# Changing a nanobody against an HMA domain-containing protein from Synergistales

Target, an HMA domain-containing protein from Synergistales (possibly one domain of it): MPETGKKGGKAIMPLLVFSVPDMSCQHCVKRIREALSRAGVEADVSLETKTITTSANDPELIVRILDDAGYDALRQ

Starting nanobody, numbered sequentially rather than by an antibody scheme: QVQLQESGGGLVQAGGSLRLSCVASGRISSSNAFVWFRQAPGKERKFVAAIQQENIVYAESVKGRFTISRDNAKNTVHLQMNSLKPEDTAVYYCHSLNFGSGLTYWGKGTQVTVSS

The two are predicted to dock like this:
């Protein structure tokens, strides 16, 4: 958890980037986005780069969400 | 409407340095993430480095050689590339992300060529 000495602003959670080699089409993107959304995770899902970028505290949760949806996610 | 423009690419010998810039025209929140990707000929775009406020992530292949930084006053992100290798040859793309709104933007890329 972050120790914040900031001026009362909301702390940004850690920046995480994952490679998702099996993200091959827009249908894959939709399924991944839906899985992340159901878990309350706001993320950029990019087919062009086959990546997920998010601000979140739990990288293992991200990997698990993707695995449950049928995709391997490799933390960068 | 936001546009991203990369610059600073070029031809450099192995061991050399280049500094890339990505200038955003238009309003971008200080909380946006910026990401550098690169694409070598015949390859997929690969992650290089990302920055969001004080949080920074590097791909393992560039760690210790590349430094990402952001100048909010100038709406610019930089990628300082040291100890360049022929393997770093690629078109480098700047990408801007807002996780709340979902708005993203891509630059058109800048070519980096590292000769042996």
């Amino acid at each position: 958890m972050p120790e914040t000495g900031k001026k009362g602003g909301k702390a940004i959670m850690p920046l995480l980037v994952f490679s998702v080699p099996d993200m091959s089409c827009q249908h894959c993107v939709k399924r991944i986005r839906e899985a992340l959304s159901r878990a309350g995770v706001e993320a950029d899902v990019s087919l062009e780069t086959k990546t997920i970028t998010t601000s979140a505290n739990d990288p293992e949760l991200i990997v698990r969400i993707l695995d449950d949806a049928g995709y391997d996610a490799l933390r960068q | 409407q936001v546009q991203l423009q990369e610059s600073g690419g070029g031809l450099v010998q192995a061991g050399g340095s280049l500094r890339l810039s990505c200038v955003a025209s238009g309003r971008i929140s200080s909380s946006n993430a910026f990401v550098w990707f690169r694409q070598a000929p015949g390859k997929e775009r690969k992650f290089v480095a990302a920055i969001q406020q004080e949080n920074i992530v590097y791909a393992e292949s560039v760690k210790g050689r590349f430094t990402i930084s952001r100048d909010n006053a100038k709406n610019t992100v930089h990628l300082q590339m040291n100890s360049l290798k022929p393997e770093d040859t690629a078109v480098y793309y700047c990408h801007s992300l807002n996780f709340g709104s979902g708005l993203t933007y891509w630059g058109k890329g800048t070519q980096v060529t590292v000769s042996s």

All structures and binding effects described here are computed predictions, and none is a laboratory measurement.

## 1. p.Leu97Met and p.Phe99Leu

Both changes are in the nanobody's CDR3. Leu97 rests against the target's Asp44 and Thr53, while Phe99 covers target Leu15, Ala43, Thr53, Thr54 and Ser55.

The mutant is inferior by the score, so the starting design remains the incumbent, the best design so far. Met97 keeps the same partners, whereas Leu99 picks up Asp44 and loses Leu15. A leucine may be too small to span the patch that the aromatic ring covers, but the methionine could also be responsible.

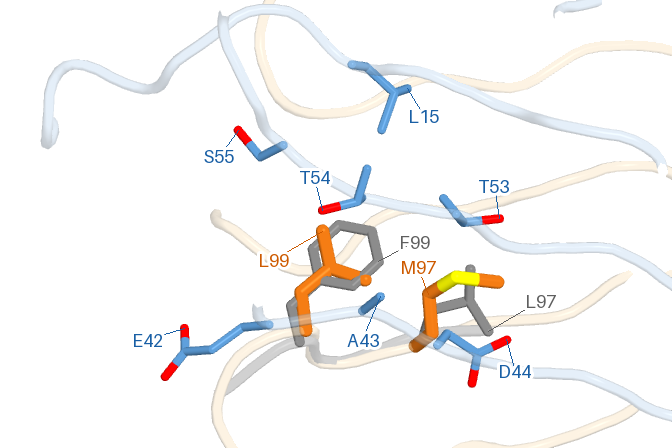
The changes p.Leu97Met and p.Phe99Leu near target Leu15, Asp44 and Thr53, with old side chains in gray, new ones in orange and target residues in blue. Each close-up shows one of several predicted models, with close polar atoms joined by dashes; a bond that most other predictions lack is treated as absent in the text.

## 2. p.Ala50Trp and p.Gly100His

The nanobody's Ala50, in CDR2, only grazes target Leu15 and Val17. Gly100, in CDR3, has similarly light contact with target Glu42.

Together the changes are predicted to destabilize the complex severely, and no reliable pose emerges. Each puts a ring where there was little or no side chain, so crowding is a plausible cause, though it cannot be assigned to either position.

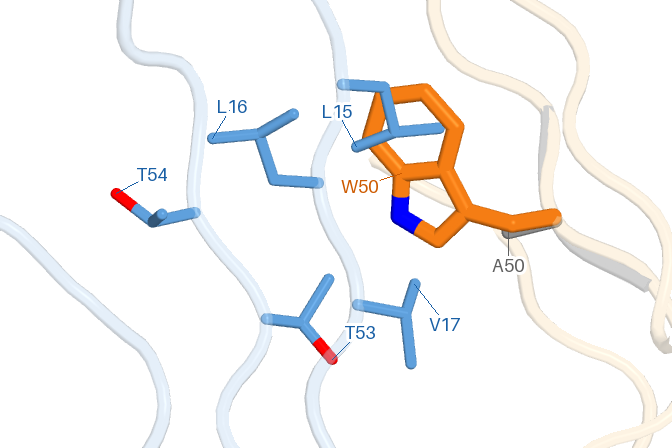
The change p.Ala50Trp, laid onto the earlier design's pose, near target Leu15, Val17 and Thr53.

## 3. p.Thr104Ser

This change removes a methyl group from Thr104, a CDR3 residue that brushes the target's Asp44.

The mutant underperforms in silico. Ser104 brushes Asp44 just as before, so the contacts do not explain the result. Threonine's branched side chain might help hold the loop in shape.

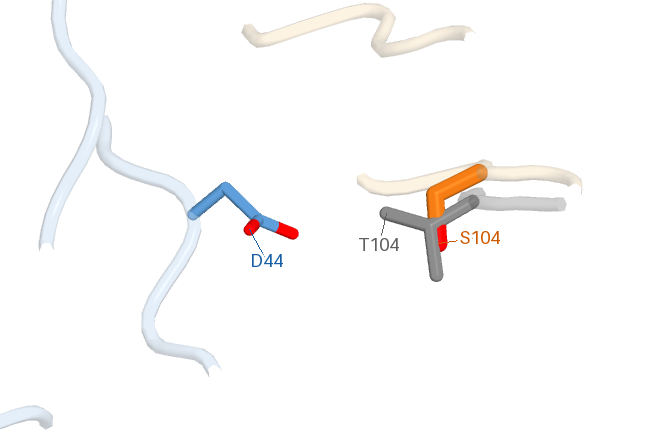
The change p.Thr104Ser beside target Asp44.

## 4. p.Leu97Pro

Proline replaces the CDR3 leucine that lies against target Asp44 and Thr53.

The change is predicted to diminish binding, and the mutant cannot be placed on the target with confidence. Proline restricts the backbone and has no amide hydrogen to donate, either of which could disturb the base of CDR3.

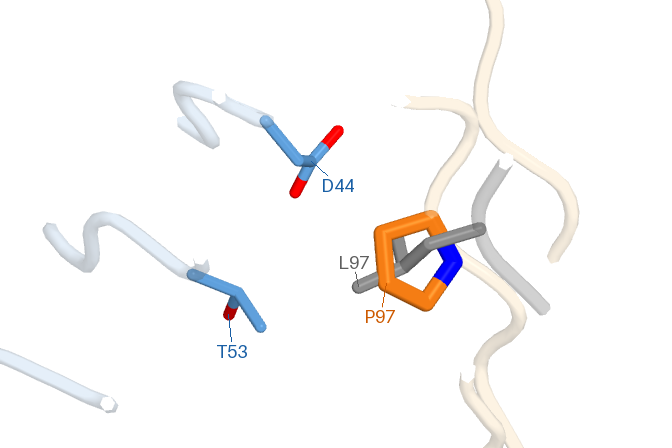
The change p.Leu97Pro with target Asp44 and Thr53.

## 5. p.Leu97Ile

The same nanobody leucine, in contact with target Asp44 and Thr53, becomes its isomer, with the branch one carbon closer to the backbone.

This mutant is superior by the score and becomes the incumbent. Ile97 keeps both partners, and the nanobody's His95 gains a hydrogen bond to target Asp44. The benefit may be indirect, with the altered shape at 97 letting the histidine and the carboxylate meet.

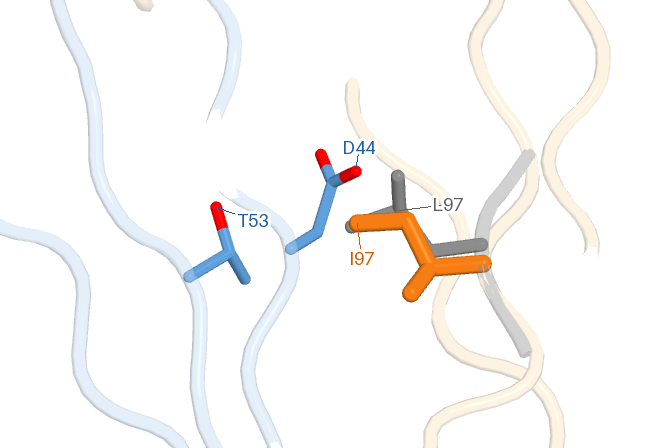
The change p.Leu97Ile with target Asp44 and Thr53.

## 6. p.Asn55Ser

In the nanobody's CDR2, Asn55 forms a hydrogen bond to the backbone of target Met13. Serine offers a shorter polar side chain.

By the score the mutant is about level with the incumbent, which stays. The nanobody's Ser55 bonds to the backbone of target Leu15 instead and also nestles against that residue. Trading one backbone bond for another seems to be a roughly even exchange.

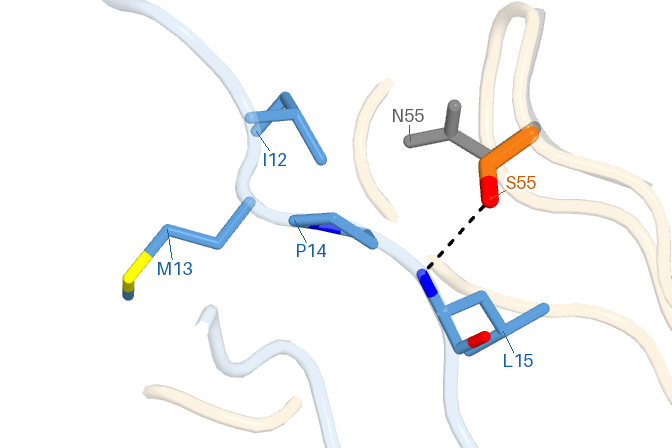
The change p.Asn55Ser near target Met13, Pro14 and Leu15.

## 7. p.Gln53His and p.Asn55Ser

The serine change now comes with a second one in CDR2. In the incumbent, Gln53 leans on target Ile12 and Asn55 bonds to the backbone of target Met13.

The pair is predicted to boost binding, and both changes join Ile97 in the new incumbent. The nanobody's Ser55 bonds to the Leu15 backbone and sits against target Pro14 and Leu15. His53 has no persistent target contact, and the nanobody's Gln52 also lets go of Ile12.

Since the serine alone is neutral, the histidine appears to supply the gain, at least alongside serine. Its contacts do not show how, but it may help the loop settle toward Pro14 and Leu15.

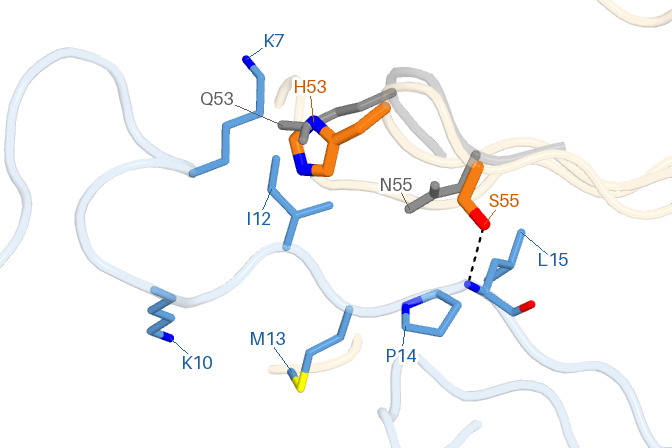
The changes p.Gln53His and p.Asn55Ser near target Ile12, Met13, Pro14 and Leu15.

## 8. p.Val57Thr

Val57 of CDR2 lies against the target's Leu15. Threonine has nearly the same shape, with a hydroxyl in place of one methyl.

The mutant is far inferior by the score and has no trustworthy pose. With size almost unchanged, polarity is the likely problem: a hydroxyl pressed against leucine gives up water without gaining a hydrogen-bond partner.

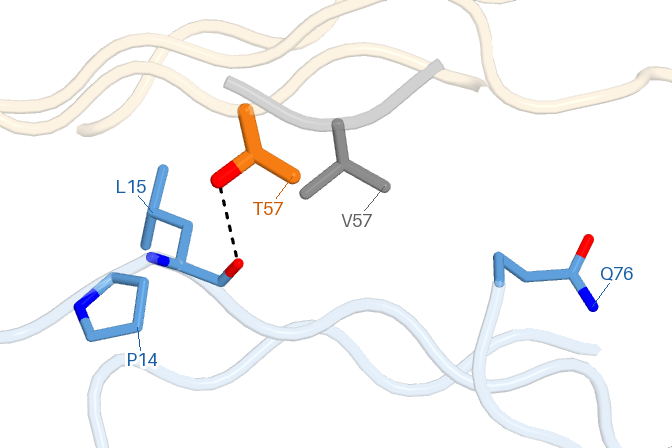
The change p.Val57Thr near target Pro14, Leu15 and Gln76.

## 9. p.Gly100Ala

A methyl group is added at Gly100, the CDR3 residue that skims target Glu42.

Predicted binding is essentially unchanged, and the incumbent keeps its glycine. Ala100 touches Glu42 just as lightly. The position apparently has room for a small side chain but gains nothing from this one.

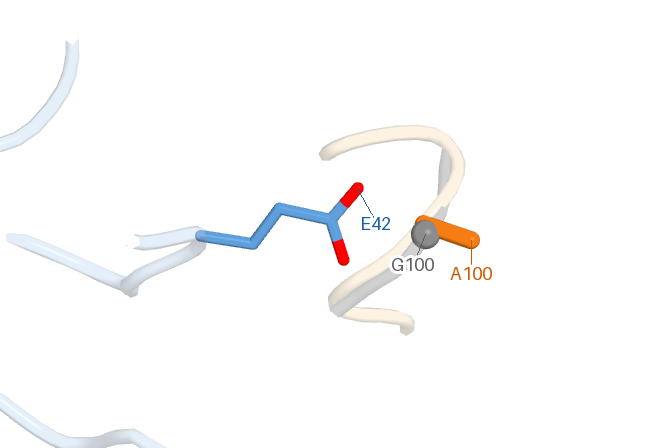
The change p.Gly100Ala beside target Glu42.

## 10. p.His53Trp and p.Ser55Ile

Two CDR2 residues become larger and more hydrophobic. His53 has no lasting target partner, while the nanobody's Ser55 touches target Pro14 and Leu15 and bonds to the Leu15 backbone.

In silico, the mutant underperforms by a wide margin. Trp53 finds no steady partner either. Ile55 contacts target Ile12, Pro14 and Leu15, but the hydrogen bond is gone. The added nonpolar contact probably cannot make up for that bond, although the tryptophan may carry its own cost.

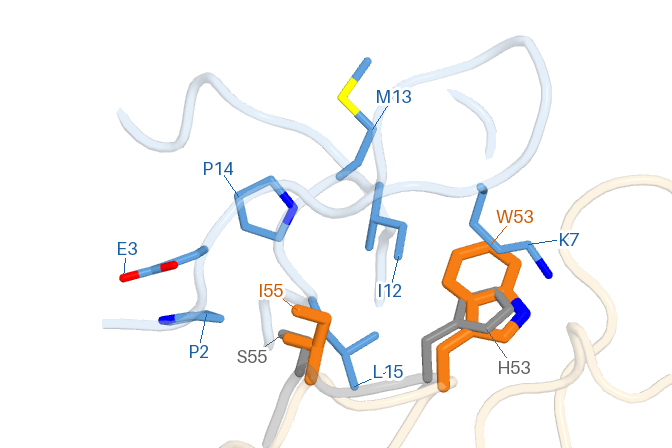
The changes p.His53Trp and p.Ser55Ile near target Ile12, Pro14 and Leu15.

## 11. p.Val35Thr and p.Phe99His

Val35, in CDR1, makes only glancing contact with target Thr53. Phe99, in CDR3, spreads over target Leu15, Ala43, Thr53, Thr54 and Ser55.

These changes are predicted to diminish binding sharply, leaving no dependable pose. Histidine is smaller and more polar than phenylalanine and may suit this broad contact poorly. The new hydroxyl at 35 could matter too, and the two effects cannot be separated.

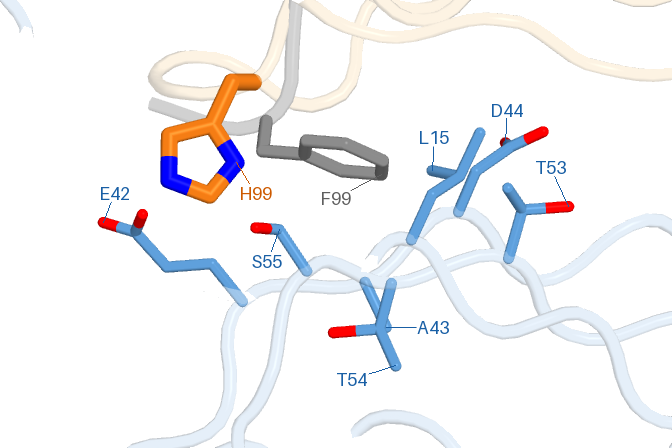
The change p.Phe99His, laid onto the earlier design's pose, near target Leu15, Ala43, Thr53, Thr54 and Ser55.

## 12. p.Ser55Thr

The nanobody's Ser55, which sits against target Pro14 and Leu15 and bonds to the Leu15 backbone, gains a methyl group while keeping its hydroxyl.

The change is predicted to destabilize the complex greatly. Thr55 still touches both residues but makes no hydrogen bond. Having a hydroxyl is apparently not enough, perhaps because the extra methyl stops it from turning toward the target backbone.

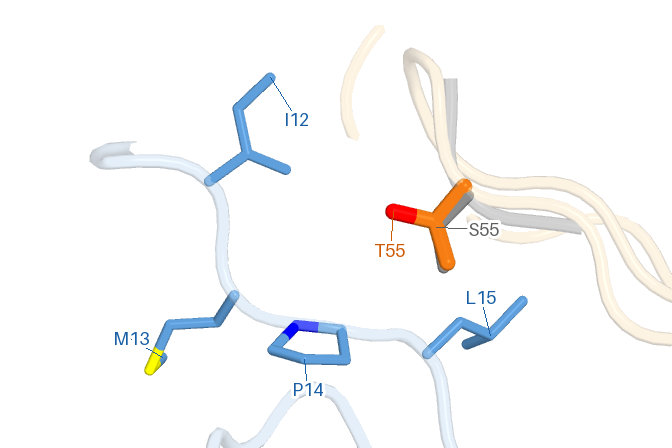
The change p.Ser55Thr near target Pro14 and Leu15.

## 13. p.Val57Asp

A negatively charged side chain replaces the CDR2 valine that contacts target Leu15.

The mutant falls far below the incumbent by the score, and its position on the target is uncertain. Burying a carboxylate against leucine is generally costly. Together with the threonine result, this suggests that nanobody position 57 needs to be nonpolar.

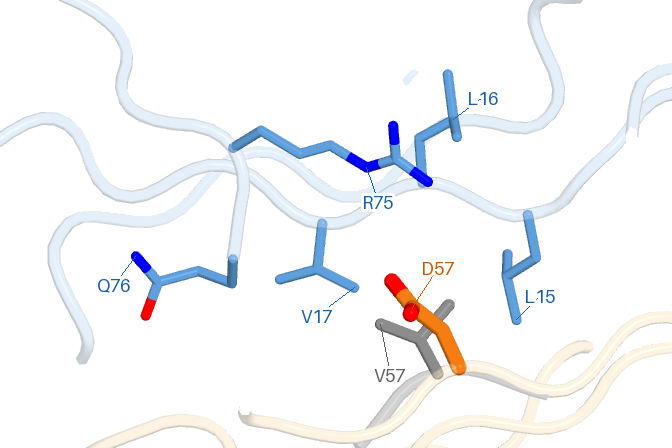
The change p.Val57Asp near target Leu15, Val17 and Gln76.

## 14. p.Ile97Pro

Proline now replaces the incumbent's Ile97, which rests on target Asp44 and Thr53.

This mutant underperforms heavily in silico. Pro97 keeps Asp44 but loses Thr53. Elsewhere, the nanobody's Phe99 gains contact with Asp44, and its Ser55 slips off target Pro14. Proline fares poorly in place of both leucine and isoleucine, which points to its backbone constraints as a likely cause.

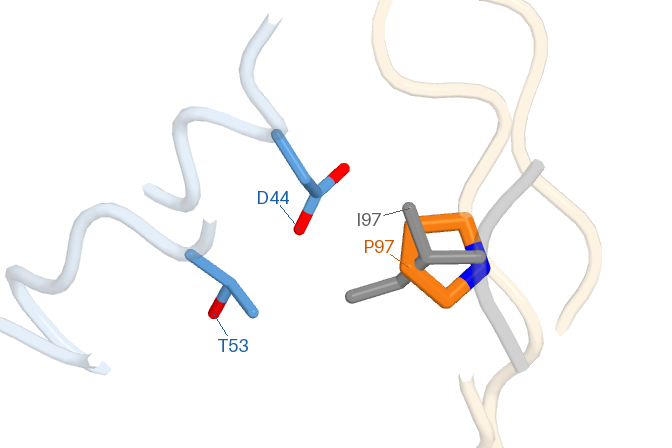
The change p.Ile97Pro with target Asp44 and Thr53.

## 15. p.Ser55Ala

This change strips the hydroxyl from the nanobody's Ser55, the residue that touches target Pro14 and Leu15 and bonds to the Leu15 backbone.

A large drop in binding is predicted. Ala55 keeps both packing partners but loses the bond, and a hydrogen bond from the nanobody's Gln52 to the target's own Ser55 also disappears. Alanine is too small to blame for crowding, so the missing hydroxyl is the most likely explanation.

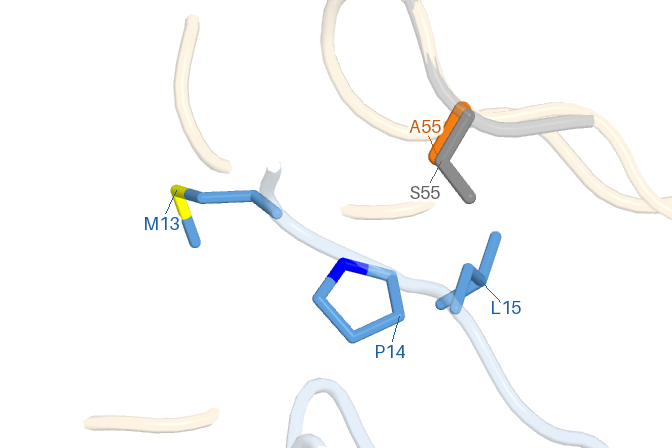
The change p.Ser55Ala near target Met13, Pro14 and Leu15.

## 16. p.His53Glu

Glutamate replaces His53, the CDR2 residue with no consistent contact on the target.

The mutant is inferior by the score. Glu53 only grazes target Ile12, which does little to explain the loss. Histidine comes out ahead of both glutamine and glutamate here, possibly through an effect on the loop's shape.

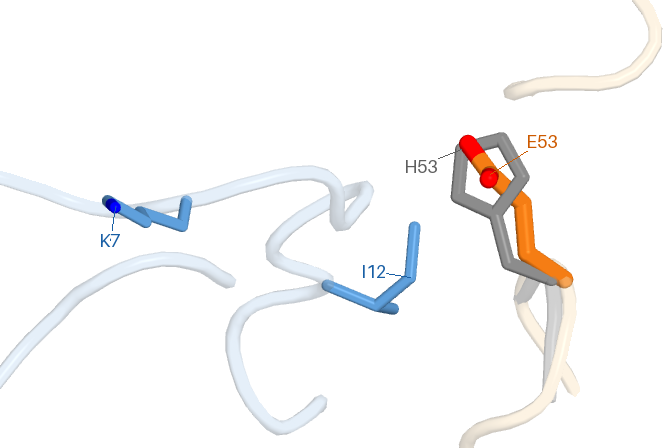
The change p.His53Glu near target Lys7 and Ile12.

## 17. p.Ile97Ala

The nanobody's Ile97, in contact with target Asp44 and Thr53, is cut back to a methyl group.

The change is predicted to stabilize the complex, and the mutant takes over as incumbent. Ala97 touches only Asp44, and the nanobody's Phe99 now reaches Asp44 as well. The bond from nanobody Gln52 to target Ser55 is lost, so it appears dispensable.

A smaller residue may let CDR3 sit closer to the target. Proline produces similar contact shifts around 97 with the opposite outcome, so alanine's advantage probably depends on also leaving the backbone unstrained.

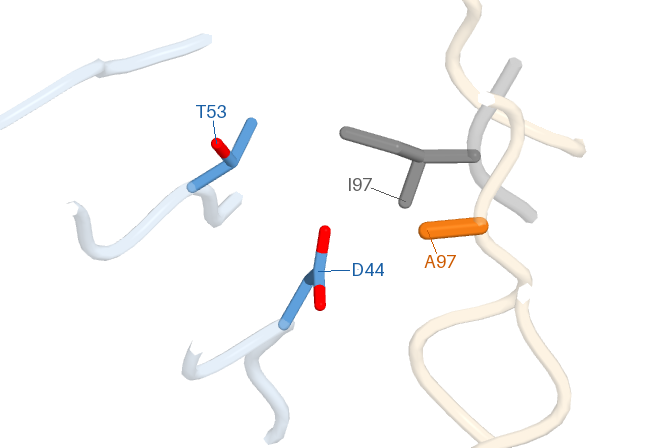
The change p.Ile97Ala with target Asp44 and Thr53.

## 18. p.Ser55Gly and p.Val57Ile

Both changes are in CDR2. In the incumbent, the nanobody's Ser55 touches target Leu15 and bonds to its backbone, while Val57 lies against Leu15 and Val17.

The mutant is markedly inferior by the score, and neither change is kept. Gly55 makes no hydrogen bond and hardly reaches Leu15, while Ile57 retains Leu15 but loses Val17. The lost bond fits the other results at 55, so this mutant says little about isoleucine at 57 on its own.

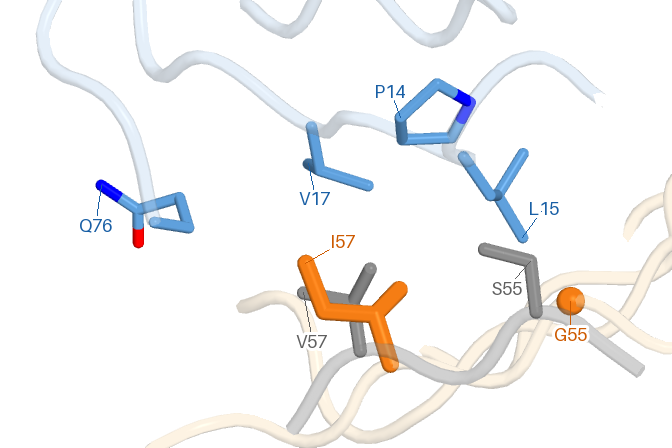
The changes p.Ser55Gly and p.Val57Ile near target Pro14, Leu15 and Val17.

## What the predictions favor for this target

The best design overall is mutant 17, which differs from the start by p.Gln53His, p.Asn55Ser and p.Leu97Ala. It is far superior to the starting nanobody by the score, and its interface is predicted with confidence.

Its sequence: QVQLQESGGGLVQAGGSLRLSCVASGRISSSNAFVWFRQAPGKERKFVAAIQHESIVYAESVKGRFTISRDNAKNTVHLQMNSLKPEDTAVYYCHSANFGSGLTYWGKGTQVTVSS

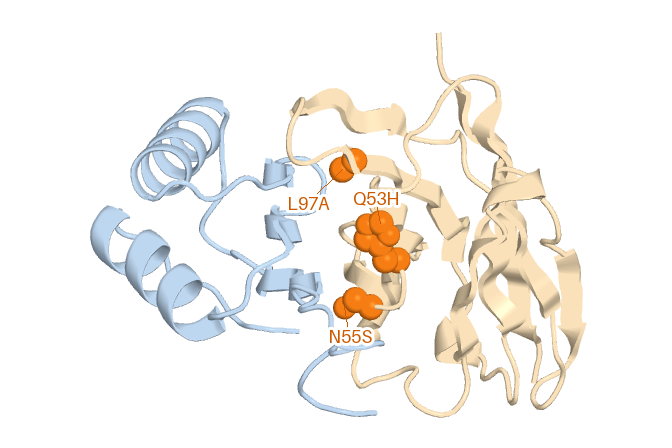
The whole final complex, with the target in pale blue, the nanobody in pale orange and the side chains that differ from the start as orange spheres.

The predictions favor nonpolar cover for the target's Leu15 and Val17. Nanobody Val57 contacts both, and Phe99 extends from Leu15 across target residues 42 to 44 and 53 to 55. Phenylalanine is the safest choice at 99, although its replacements appear only alongside other changes.

The nanobody's framework supplies much of the remaining interface. Phe47 lies against target Val17 and Gln76, and Phe37 and Trp106 against target Thr49. Nanobody Glu44 and Arg45 form salt bridges with target Lys50 and Glu48, respectively, and Trp106 also hydrogen-bonds to Glu48. These positions are never changed, so their importance is inferred from the modelled structure alone.

At nanobody position 55, the predictions favor a small polar side chain that can bond to the target's backbone, best of all serine paired with His53. At 97 they favor alanine, then isoleucine, over leucine, with the nearby His95 bonding to target Asp44. Threonine is preferred to serine at 104, and glycine and alanine do equally well at 100.

The changes to avoid are a polar or charged residue at nanobody position 57, proline at 97, glutamate at 53 and anything at 55 that gives up the backbone bond, even threonine. Adding bulky rings at 50 and 100 together is also strongly disfavored.